# Tuning a nanobody against a bacterial ABM domain-containing protein

Target sequence: MILIITRMKVVSEKRRELSQAIASLSSSIKTEKGCRRCDFCQSIDDENRLFLLEEWDTQENLMAHMKSEHFRVIRGAMNLLTEPYERVFHTVFHPKGMEGI

Starting nanobody: EVQLVESGGGVVQPGGSLRLSCAASGFTFWLSQLYWYRQAAGIERELIASIQFDGYGNYVKSVKGRFTISRDNSENTMYLQMNSLRAEDTGLYYCAKDKEGRNYNGLRPAEEMDYWGQGTLVTVSS

Structure prediction before any mutation:
């Protein structure tokens, strides 16, 4: 399983626009094959610090997502509406006998 | 073990072109951001270009429009197409990556990289 953590910093005047776009797209992304989680989060300490948390079951399903319209739209929005952002990929394993959580 | 091997350097005239390759192994290539740095004599390594996991490229101002970064995930290879070469492009060209798999669309200093190739020499002689 692949965990993706996207960290963004947005200027206050663009925060609402970016947040609305990501919230709408995250609902659609949750329905994609192999998406086990797509959570859009805001830091309590800094309302302009935003996070997207994703979990994908397989490499194949994540690769299919990366070719999707949803992926292009989110990437485009982040590139236009944020300061530099980062994305980190982690390979994660379930504890023995706890698959699918 | 992570390995990065550059090739394609050589001697060219001003206005010429070269294509550099970085052959990679020992890590998850298709998820990794990769970087090209350049070192001229007596100068620290400077960032030239980077390419994110999905093929999105970033360039420093001095090479934008002249250089094109690309990747082939089936061959685990990154490329740098260099056009309209100038004498100031002379130097040792390195490919690099960090160990944490971080994809970042901003500028990164050389000190943040954990793995380096041996470099390939580009000489633009007038």
């Amino acid at each position: 399983m692949i965990l993706i953590i996207t960290r963004m910093k947005v200027v206050s005047e663009k925060r609402r626009e970016l947040s609305q776009a990501i919230a709408s797209l995250s609902s659609s992304i949750k329905t994609e094959k192999g998406c086990r989680r797509c959570d859009f989060c805001q830091s309590i300490d800094d309302e302009n610090r935003l996070f997207l948390l994703e979990e994908w079951d397989t490499q194949e399903n994540l690769m299919a997502h990366m070719k999707s319209e949803h992926f292009r739209v989110i990437r485009g929005a982040m590139n236009l509406l944020t300061e530099p952002y980062e994305r980190v990929f982690h390979t994660v394993f379930h504890p023995k006998g706890m698959e699918g959580i | 073990e992570v390995q990065l091997v550059e090739s394609g350097g050589g001697v060219v005239q001003p206005g010429g072109s070269l294509r550099l390759s970085c052959a990679a192994s020992g890590f998850t290539f298709w998820l990794s951001q990769l970087y090209w740095y350049r070192q001229a004599a007596g100068i620290e390594r400077e960032l030239i270009a980077s390419i994110q996991f999905d093929g999105y490229g970033n360039y420093v101002k001095s090479v934008k429009g002249r250089f094109t970064i690309s990747r082939d995930n089936s061959e685990n290879t990154m490329y740098l197409q260099m056009n309209s070469l100038r004498a100031e492009d002379t130097g040792l060209y390195y490919c690099a990556k960090d160990k944490e798999g971080r994809n970042y669309n901003g500028l990164r200093p050389a000190e943040e990289m954990d793995y380096w190739g041996q470099g390939t020499l580009v000489t633009v002689s007038s």

The site spans a helical surface of the target, including Met66, Phe71 and Arg75, and a loop and strand running from Pro84 to Phe89. Residues are numbered sequentially along each chain, not by an antibody scheme. Every structure and every effect on binding here is computed, not measured.

Each round mutates the parent sequence, the best nanobody so far, and only improvements are carried forward.

## Round 1

Binder Phe53 rests against target Met66, Phe71, Arg87 and Phe89, Tyr56 grazes target Asn79, and Asn105 touches target Pro84 and hydrogen-bonds to Tyr85. Should I prioritize p.Phe53Val/p.Tyr56Leu/p.Asn105Asp?

No, predicted binding falls. Val53 no longer reaches target Phe71 or Arg87, Leu56 meets target Arg75, and Asp105 loses Pro84 and the side-chain bond to the target's Tyr85 backbone. The missing ring or hydrogen-bond donor could be responsible.

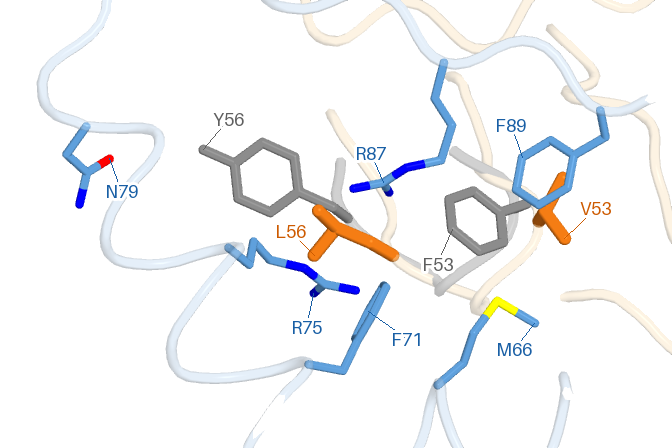
Mutations p.Phe53Val/p.Tyr56Leu, with old side chains gray, new ones orange, and target residues including Met66, Phe71 and Arg75 blue. These views use one predicted model apiece and draw its polar contacts as dashes; the discussion ignores those that don't recur across predictions.

## Round 2

Binder Asp54 touches target Phe71 and forms a salt bridge with Arg75, while Tyr104 lies along target Pro84, Tyr85 and Glu86. Is p.Asp54Trp/p.Tyr104Met worse at binding than the parent sequence?

Yes, it is predicted to be far worse. The nanobody cannot be placed reliably, so its contacts are unknown. Trading a small acid for a bulky ring is a plausible cause, though Met104 may contribute.

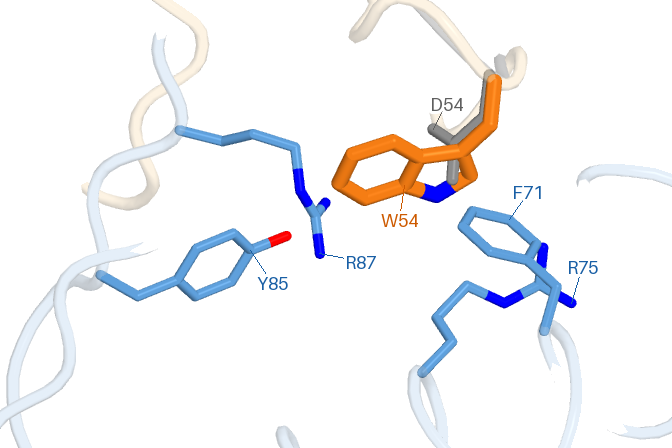
Mutation p.Asp54Trp with target Phe71, Arg75, Tyr85 and Arg87.

## Round 3

Binder Asn105 touches target Pro84 and Tyr85, bonding to the latter's backbone through its own backbone and side chain. Is p.Asn105Ser better, worse or a tie?

Better, by prediction, and it joins the parent sequence. Ser105 keeps those bonds but releases target Pro84, and binder Trp30 loses its hydrogen bond to target Gln59. The shorter hydroxyl side chain may serve the same backbone with less crowding.

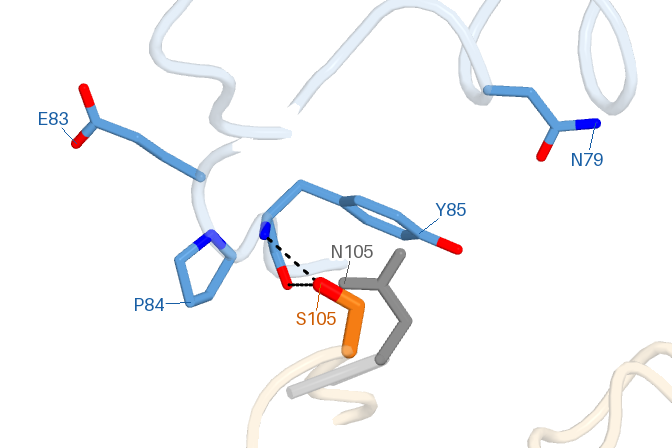
Mutation p.Asn105Ser beside target Pro84 and Tyr85.

## Round 4

Binder Asp54 sits against target Phe71 and pairs with the positive charge of Arg75. Does p.Asp54Phe deserve priority when choosing binders to make?

No, expected binding falls sharply. Phe54 touches the same residues but cannot form the salt bridge, and binder Tyr56 loses its contact with target Arg75. Hydrophobic contact seems a poor substitute for the charge pair.

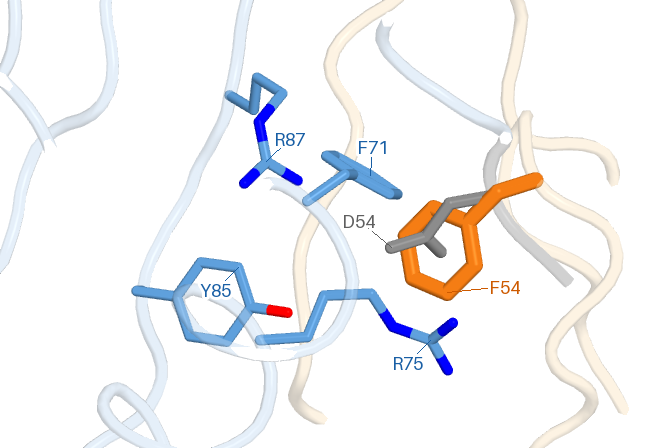
Mutation p.Asp54Phe beside target Phe71 and Arg75.

## Round 5

Binder Trp30 covers target Gln59, Leu62, Met63 and Met66, Tyr56 leans on target Arg75, and Tyr104 meets target Pro84 and Glu86. Does p.Trp30His/p.Tyr56Trp/p.Tyr104Ile bind less well than the parent sequence?

Yes, far less well in the model. His30 hydrogen-bonds to target Gln59 but gives up Leu62 and Met66, Trp56 stays on Arg75, and Ile104 keeps only Glu86. Extra bulk at 56 or the lost ring at 104 may matter, but no mutation can be singled out.

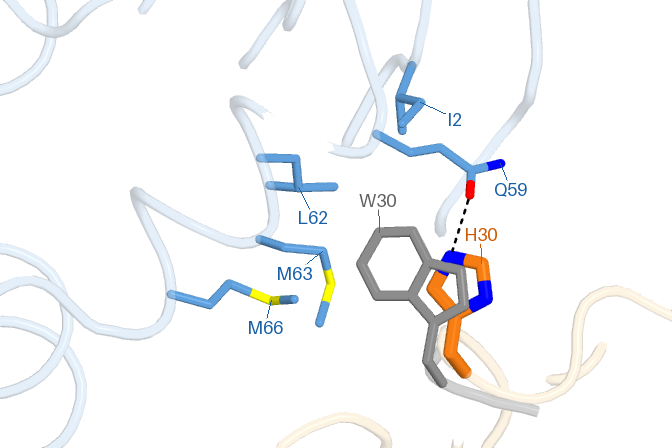
Mutation p.Trp30His with target Gln59, Leu62, Met63 and Met66.

## Round 6

Binder Tyr56 contacts target Arg75, and the Ser105 hydroxyl bonds to the target's Tyr85 backbone. Which tag fits p.Tyr56His/p.Ser105Ile: better, worse or tie?

Worse, by a large computed margin. His56 still meets Arg75, while Ile105 keeps the backbone pairing and adds contact with target Pro84. Isoleucine cannot replace the hydroxyl's bond, a likely cost, although the smaller ring at 56 may also count.

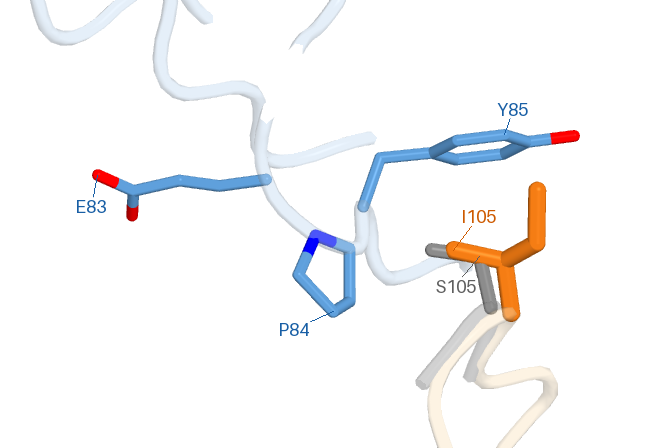
Mutation p.Ser105Ile near target Glu83, Pro84 and Tyr85.

## Round 7

Binder Gly55 has no lasting target contact, Gly101 pairs with the backbone of target Phe89, and Ser105 bonds to and rests on target Tyr85. Should I prioritize p.Gly55Asp/p.Gly101Asn/p.Ser105Gly?

No, modelled binding drops. Asn101 adds packing against Phe89, but Gly105 retains only its backbone bond to Tyr85. Losing the hydroxyl may hurt, or Asp55 may strain a turn suited to glycine.

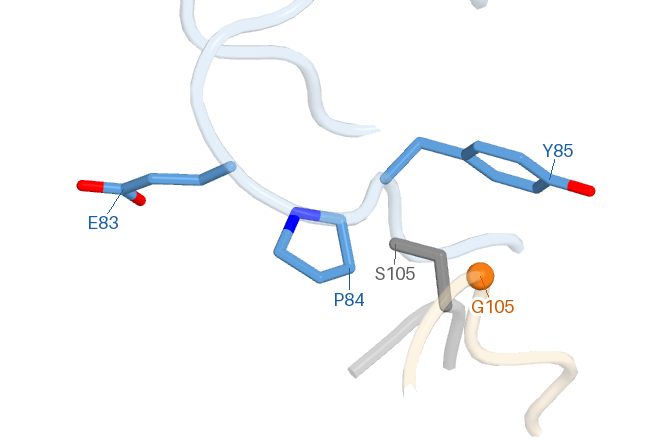
Mutation p.Ser105Gly near target Glu83, Pro84 and Tyr85.

## Round 8

Binder Tyr56 lies on target Arg75, and Asn103 touches target Arg87 and pairs with its backbone. Is p.Tyr56Trp/p.Asn103Tyr worse than the parent sequence?

Yes, predicted binding is much weaker. The new residues keep those contacts and Tyr103 also reaches target Tyr85, but binder Phe53 parts from Arg87. The larger rings may crowd their neighbours, though the contacts do not explain so large a drop.

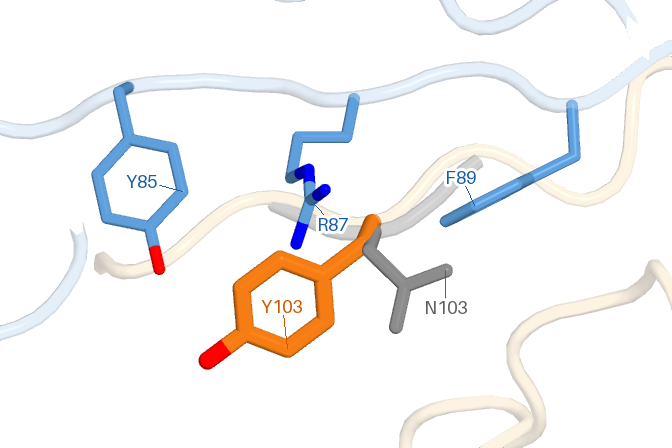
Mutation p.Asn103Tyr with target Tyr85, Arg87 and Phe89.

## Round 9

Binder Asp54 holds its salt bridge to target Arg75, next to Phe71. Does p.Asp54Glu come out better, worse or tied?

Far worse, in the prediction. Glu54 keeps the bridge and the Phe71 contact and even packs against Arg75, so no lost contact accounts for this. The position apparently needs aspartate's short reach as well as its charge.

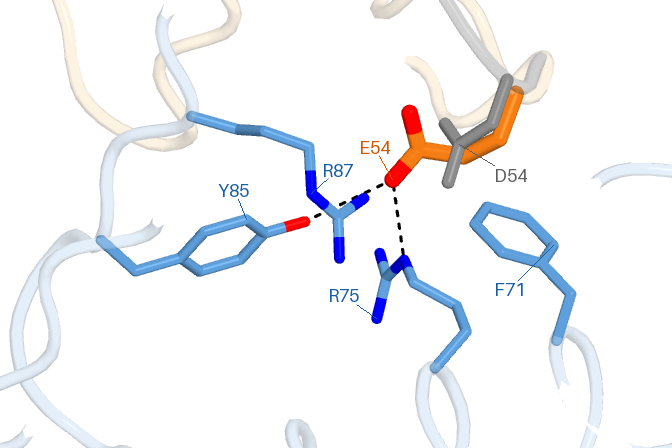
Mutation p.Asp54Glu beside target Phe71 and Arg75.

## Round 10

Binder Asp54 engages target Phe71 and Arg75, and Ser105 hydrogen-bonds to target Tyr85. Should p.Asp54Asn/p.Ser105Gly be high on my list?

No, computed binding falls steeply, and no dependable bound arrangement emerges. Asparagine has aspartate's size without its charge, and glycine lacks serine's hydroxyl, so separate anchors may be weakened at once.

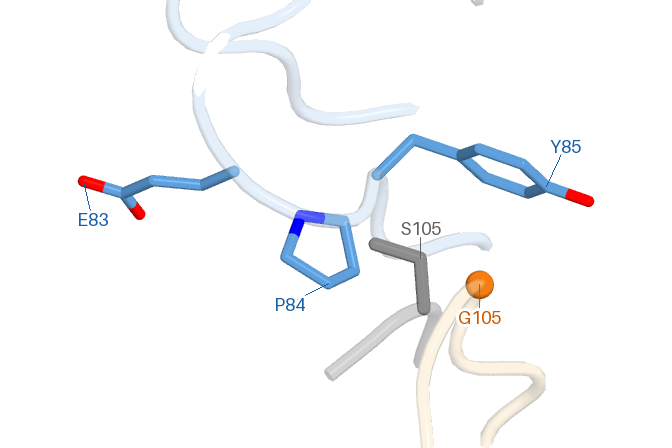
Mutation p.Ser105Gly with target Pro84 and Tyr85.

## Round 11

Binder Gly101 meets target Phe89 only through a backbone hydrogen bond, and Glu111 makes no consistent contact. Is p.Gly101Asn/p.Glu111Ser worse at binding than the parent sequence?

No, it is predicted to be better, and both mutations carry forward. Asn101 keeps the bond and adds packing on Phe89, while Ser111 stays out of the interface. That packing may explain the gain, but removing the charge at 111 could help indirectly.

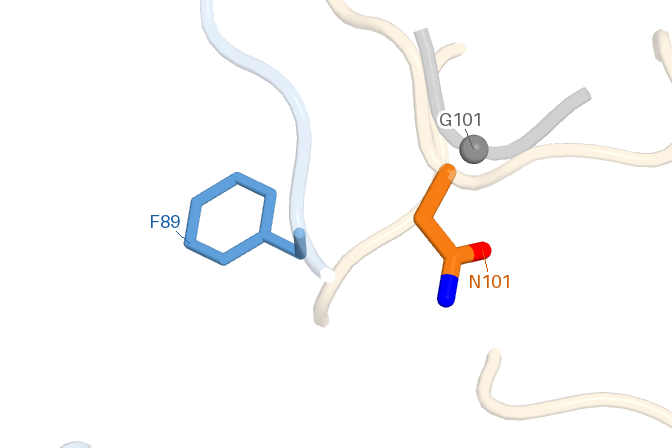
Mutation p.Gly101Asn beside target Phe89.

## Round 12

Binder Gly106 only brushes target Pro84. Is p.Gly106Tyr better, worse or a tie?

Much worse, as modelled. Tyr106 settles on Pro84, but binder Tyr104, Asn101 and Trp30 lose their packing on target Pro84, Phe89 and Met66, respectively. Binder Arg102 also nears the like charge of target Arg7. Despite some gains elsewhere, the ring probably pushes the CDR3 loop out of position.

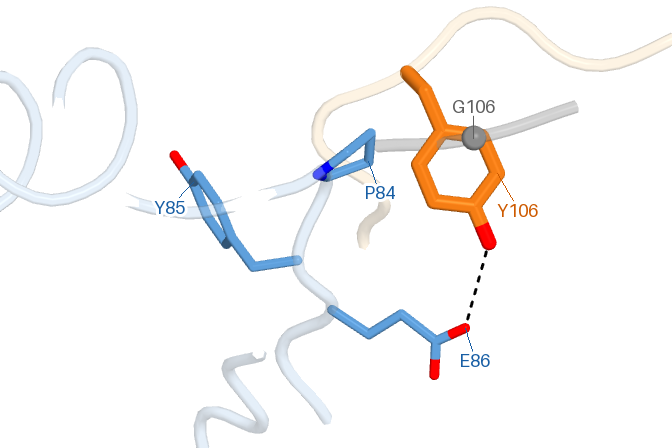
Mutation p.Gly106Tyr with target Pro84, Tyr85 and Glu86.

## Round 13

Binder Gln52 scarcely reaches target Arg75 and Tyr85, Tyr56 rests on Arg75, and Asn103 pairs with the target's Arg87 backbone. Should I prioritize p.Gln52Trp/p.Tyr56Trp/p.Asn103Gln?

No, binding is expected to fall. Trp52 contacts target Arg75, Tyr85 and Arg87, Trp56 adds target Asn79, and Gln103 adds target Phe89. However, binder Phe53 loses Arg87 and Asp54 loses target Phe71, suggesting that the new bulk displaces useful contacts.

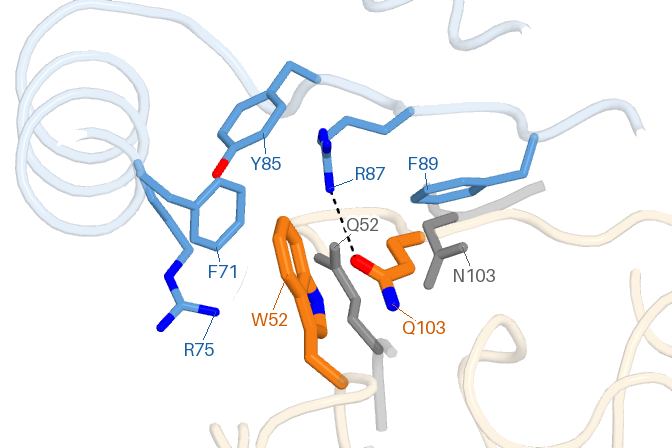
Mutations p.Gln52Trp/p.Asn103Gln with target Arg75, Tyr85, Arg87 and Phe89.

## Round 14

Binder Gln52 skims target Arg75 and Tyr85, while Gly57 and Glu100 have no regular partner on the target. Does p.Gln52Glu/p.Gly57Ala/p.Glu100Gly bind less well than the parent sequence?

No, predicted binding improves, and all three mutations are kept. Glu52 forms a salt bridge with Arg75, and hydrogen-bonds to and packs against Tyr85. An acid of glutamine's size plausibly suits this spot, though Ala57 and Gly100, still off the interface, may help by shaping their loops.

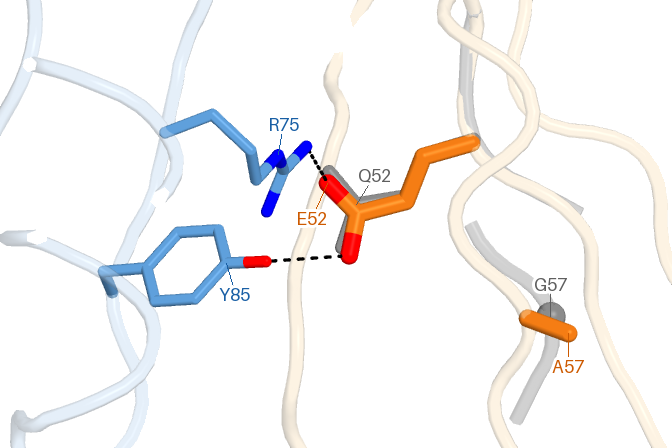
Mutations p.Gln52Glu/p.Gly57Ala with target Arg75 and Tyr85.

## Round 15

Binder Glu52 bonds to target Arg75 and Tyr85, and Phe53 nestles among target Met66, Phe71, Arg87 and Phe89. Binder Arg102 touches target Val88 and forms a salt bridge with Glu86. Which tag fits p.Glu52Gln/p.Phe53Val/p.Arg102Met: better, worse or tie?

Worse, with a large predicted loss. Gln52 keeps just the Tyr85 hydrogen bond, Val53 touches only Phe89, and Met102 retains packing without the charge pair. Lost salt bridges and lost aromatic packing are both plausible causes.

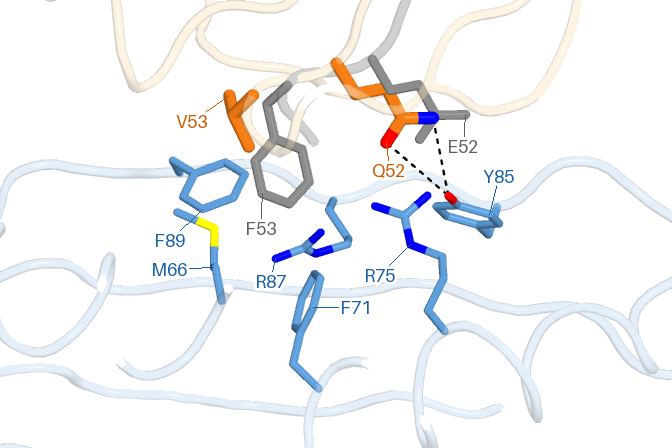
Mutations p.Glu52Gln/p.Phe53Val with target Met66, Phe71, Arg75, Tyr85 and Phe89.

## Round 16

Binder Trp30 spreads over target Gln59, Leu62, Met63 and Met66, and Asn101 touches target Phe89 and pairs with its backbone. Is p.Trp30Thr/p.Asn101Met worth prioritizing?

Not particularly: computed binding is about unchanged, so the parent sequence stands. Thr30 offers only a hydrogen bond to Gln59, while Met101 preserves the Phe89 contacts. Tryptophan's broad packing may be dispensable, unless methionine compensates for its loss.

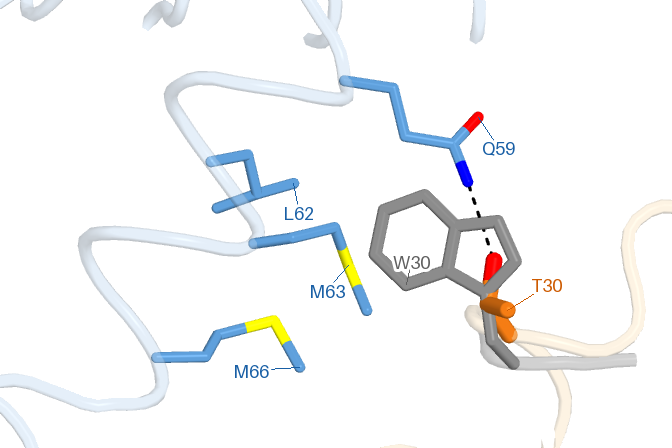
Mutation p.Trp30Thr with target Gln59, Leu62, Met63 and Met66.

## Round 17

Binder Glu52 bonds to target Arg75 and Tyr85, Tyr56 lies against target Arg75 and Asn79, and Asn103 pairs with target Arg87. Is p.Glu52Met/p.Tyr56Leu/p.Asn103Arg worse than the parent sequence?

Yes, far worse by prediction, with a placement too uncertain to read contacts from. Removing an acid and adding a positive charge near the target's arginines is probably unfavorable, and losing the ring at 56 may compound it.

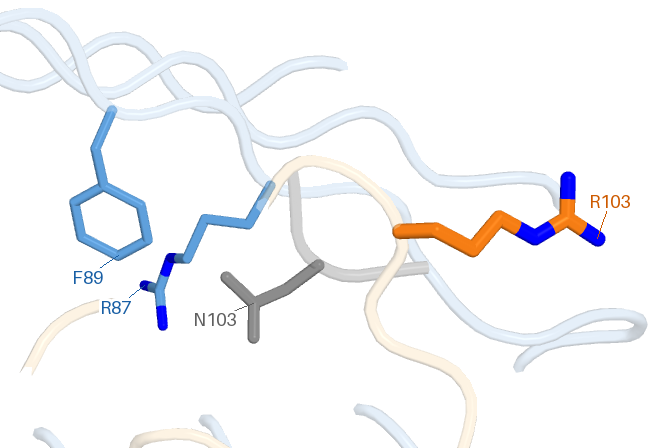
Mutation p.Asn103Arg with target Arg87 and Phe89.

## Round 18

Binder Asn58 makes no stable contact with the target. Does p.Asn58Arg come out better, worse or tied?

Roughly tied in the model, so it is not adopted. Arg58 hydrogen-bonds to target Tyr85 but brings a positive charge close to target Arg75, and these effects may cancel.

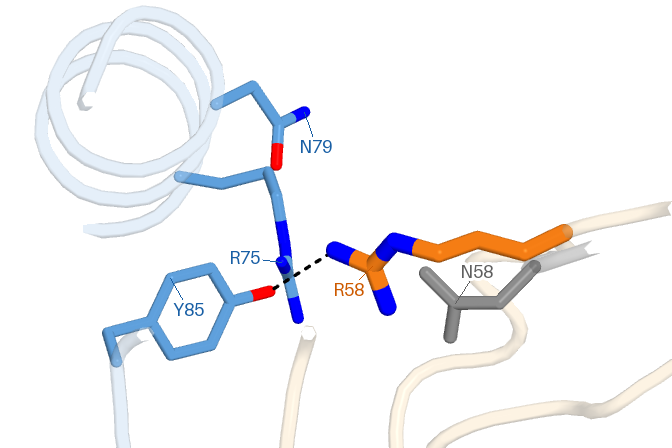
Mutation p.Asn58Arg with target Arg75, Asn79 and Tyr85.

## Which design comes out best?

The design from round 14, carrying p.Gln52Glu/p.Gly57Ala/p.Glu100Gly/p.Gly101Asn/p.Asn105Ser/p.Glu111Ser, is predicted to bind far better than the start, with a confidently modelled interface.

Final sequence: EVQLVESGGGVVQPGGSLRLSCAASGFTFWLSQLYWYRQAAGIERELIASIEFDGYANYVKSVKGRFTISRDNSENTMYLQMNSLRAEDTGLYYCAKDKGNRNYSGLRPASEMDYWGQGTLVTVSS

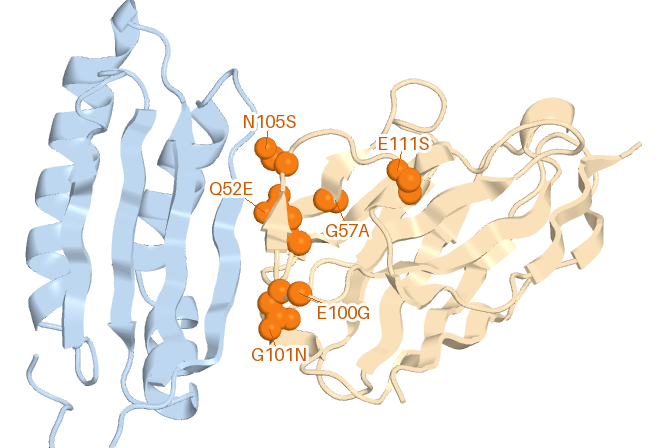
The whole final complex, with the target pale blue, the binder pale orange and side chains that differ from the start as orange spheres.

## What does this target want from a binder?

The predictions favor acids in CDR2 facing target Arg75: glutamate at binder position 52 and specifically aspartate at 54, where even glutamate fares badly. Beside them, they favor Phe53 against target Met66, Phe71 and Phe89, and Tyr56 against target Arg75 and Asn79, although positions 52, 53 and 56 are only ever changed alongside others.

In CDR3, the favored design pairs the backbones of binder residues 101, 103 and 105 with target Phe89, Arg87 and Tyr85. It has a side chain at 101 that reaches Phe89, a compact asparagine at 103 and a small hydrogen-bond donor, serine, at 105. Binder Arg102 complements target Glu86, and Tyr104 covers target Pro84. In CDR1, Trp30 touches a broad surface but may be replaceable.

The predictions argue against removing the acids, adding bulk at Gly106, or enlarging side chains merely to gain contact, since new packing here often comes at the expense of neighbouring interactions.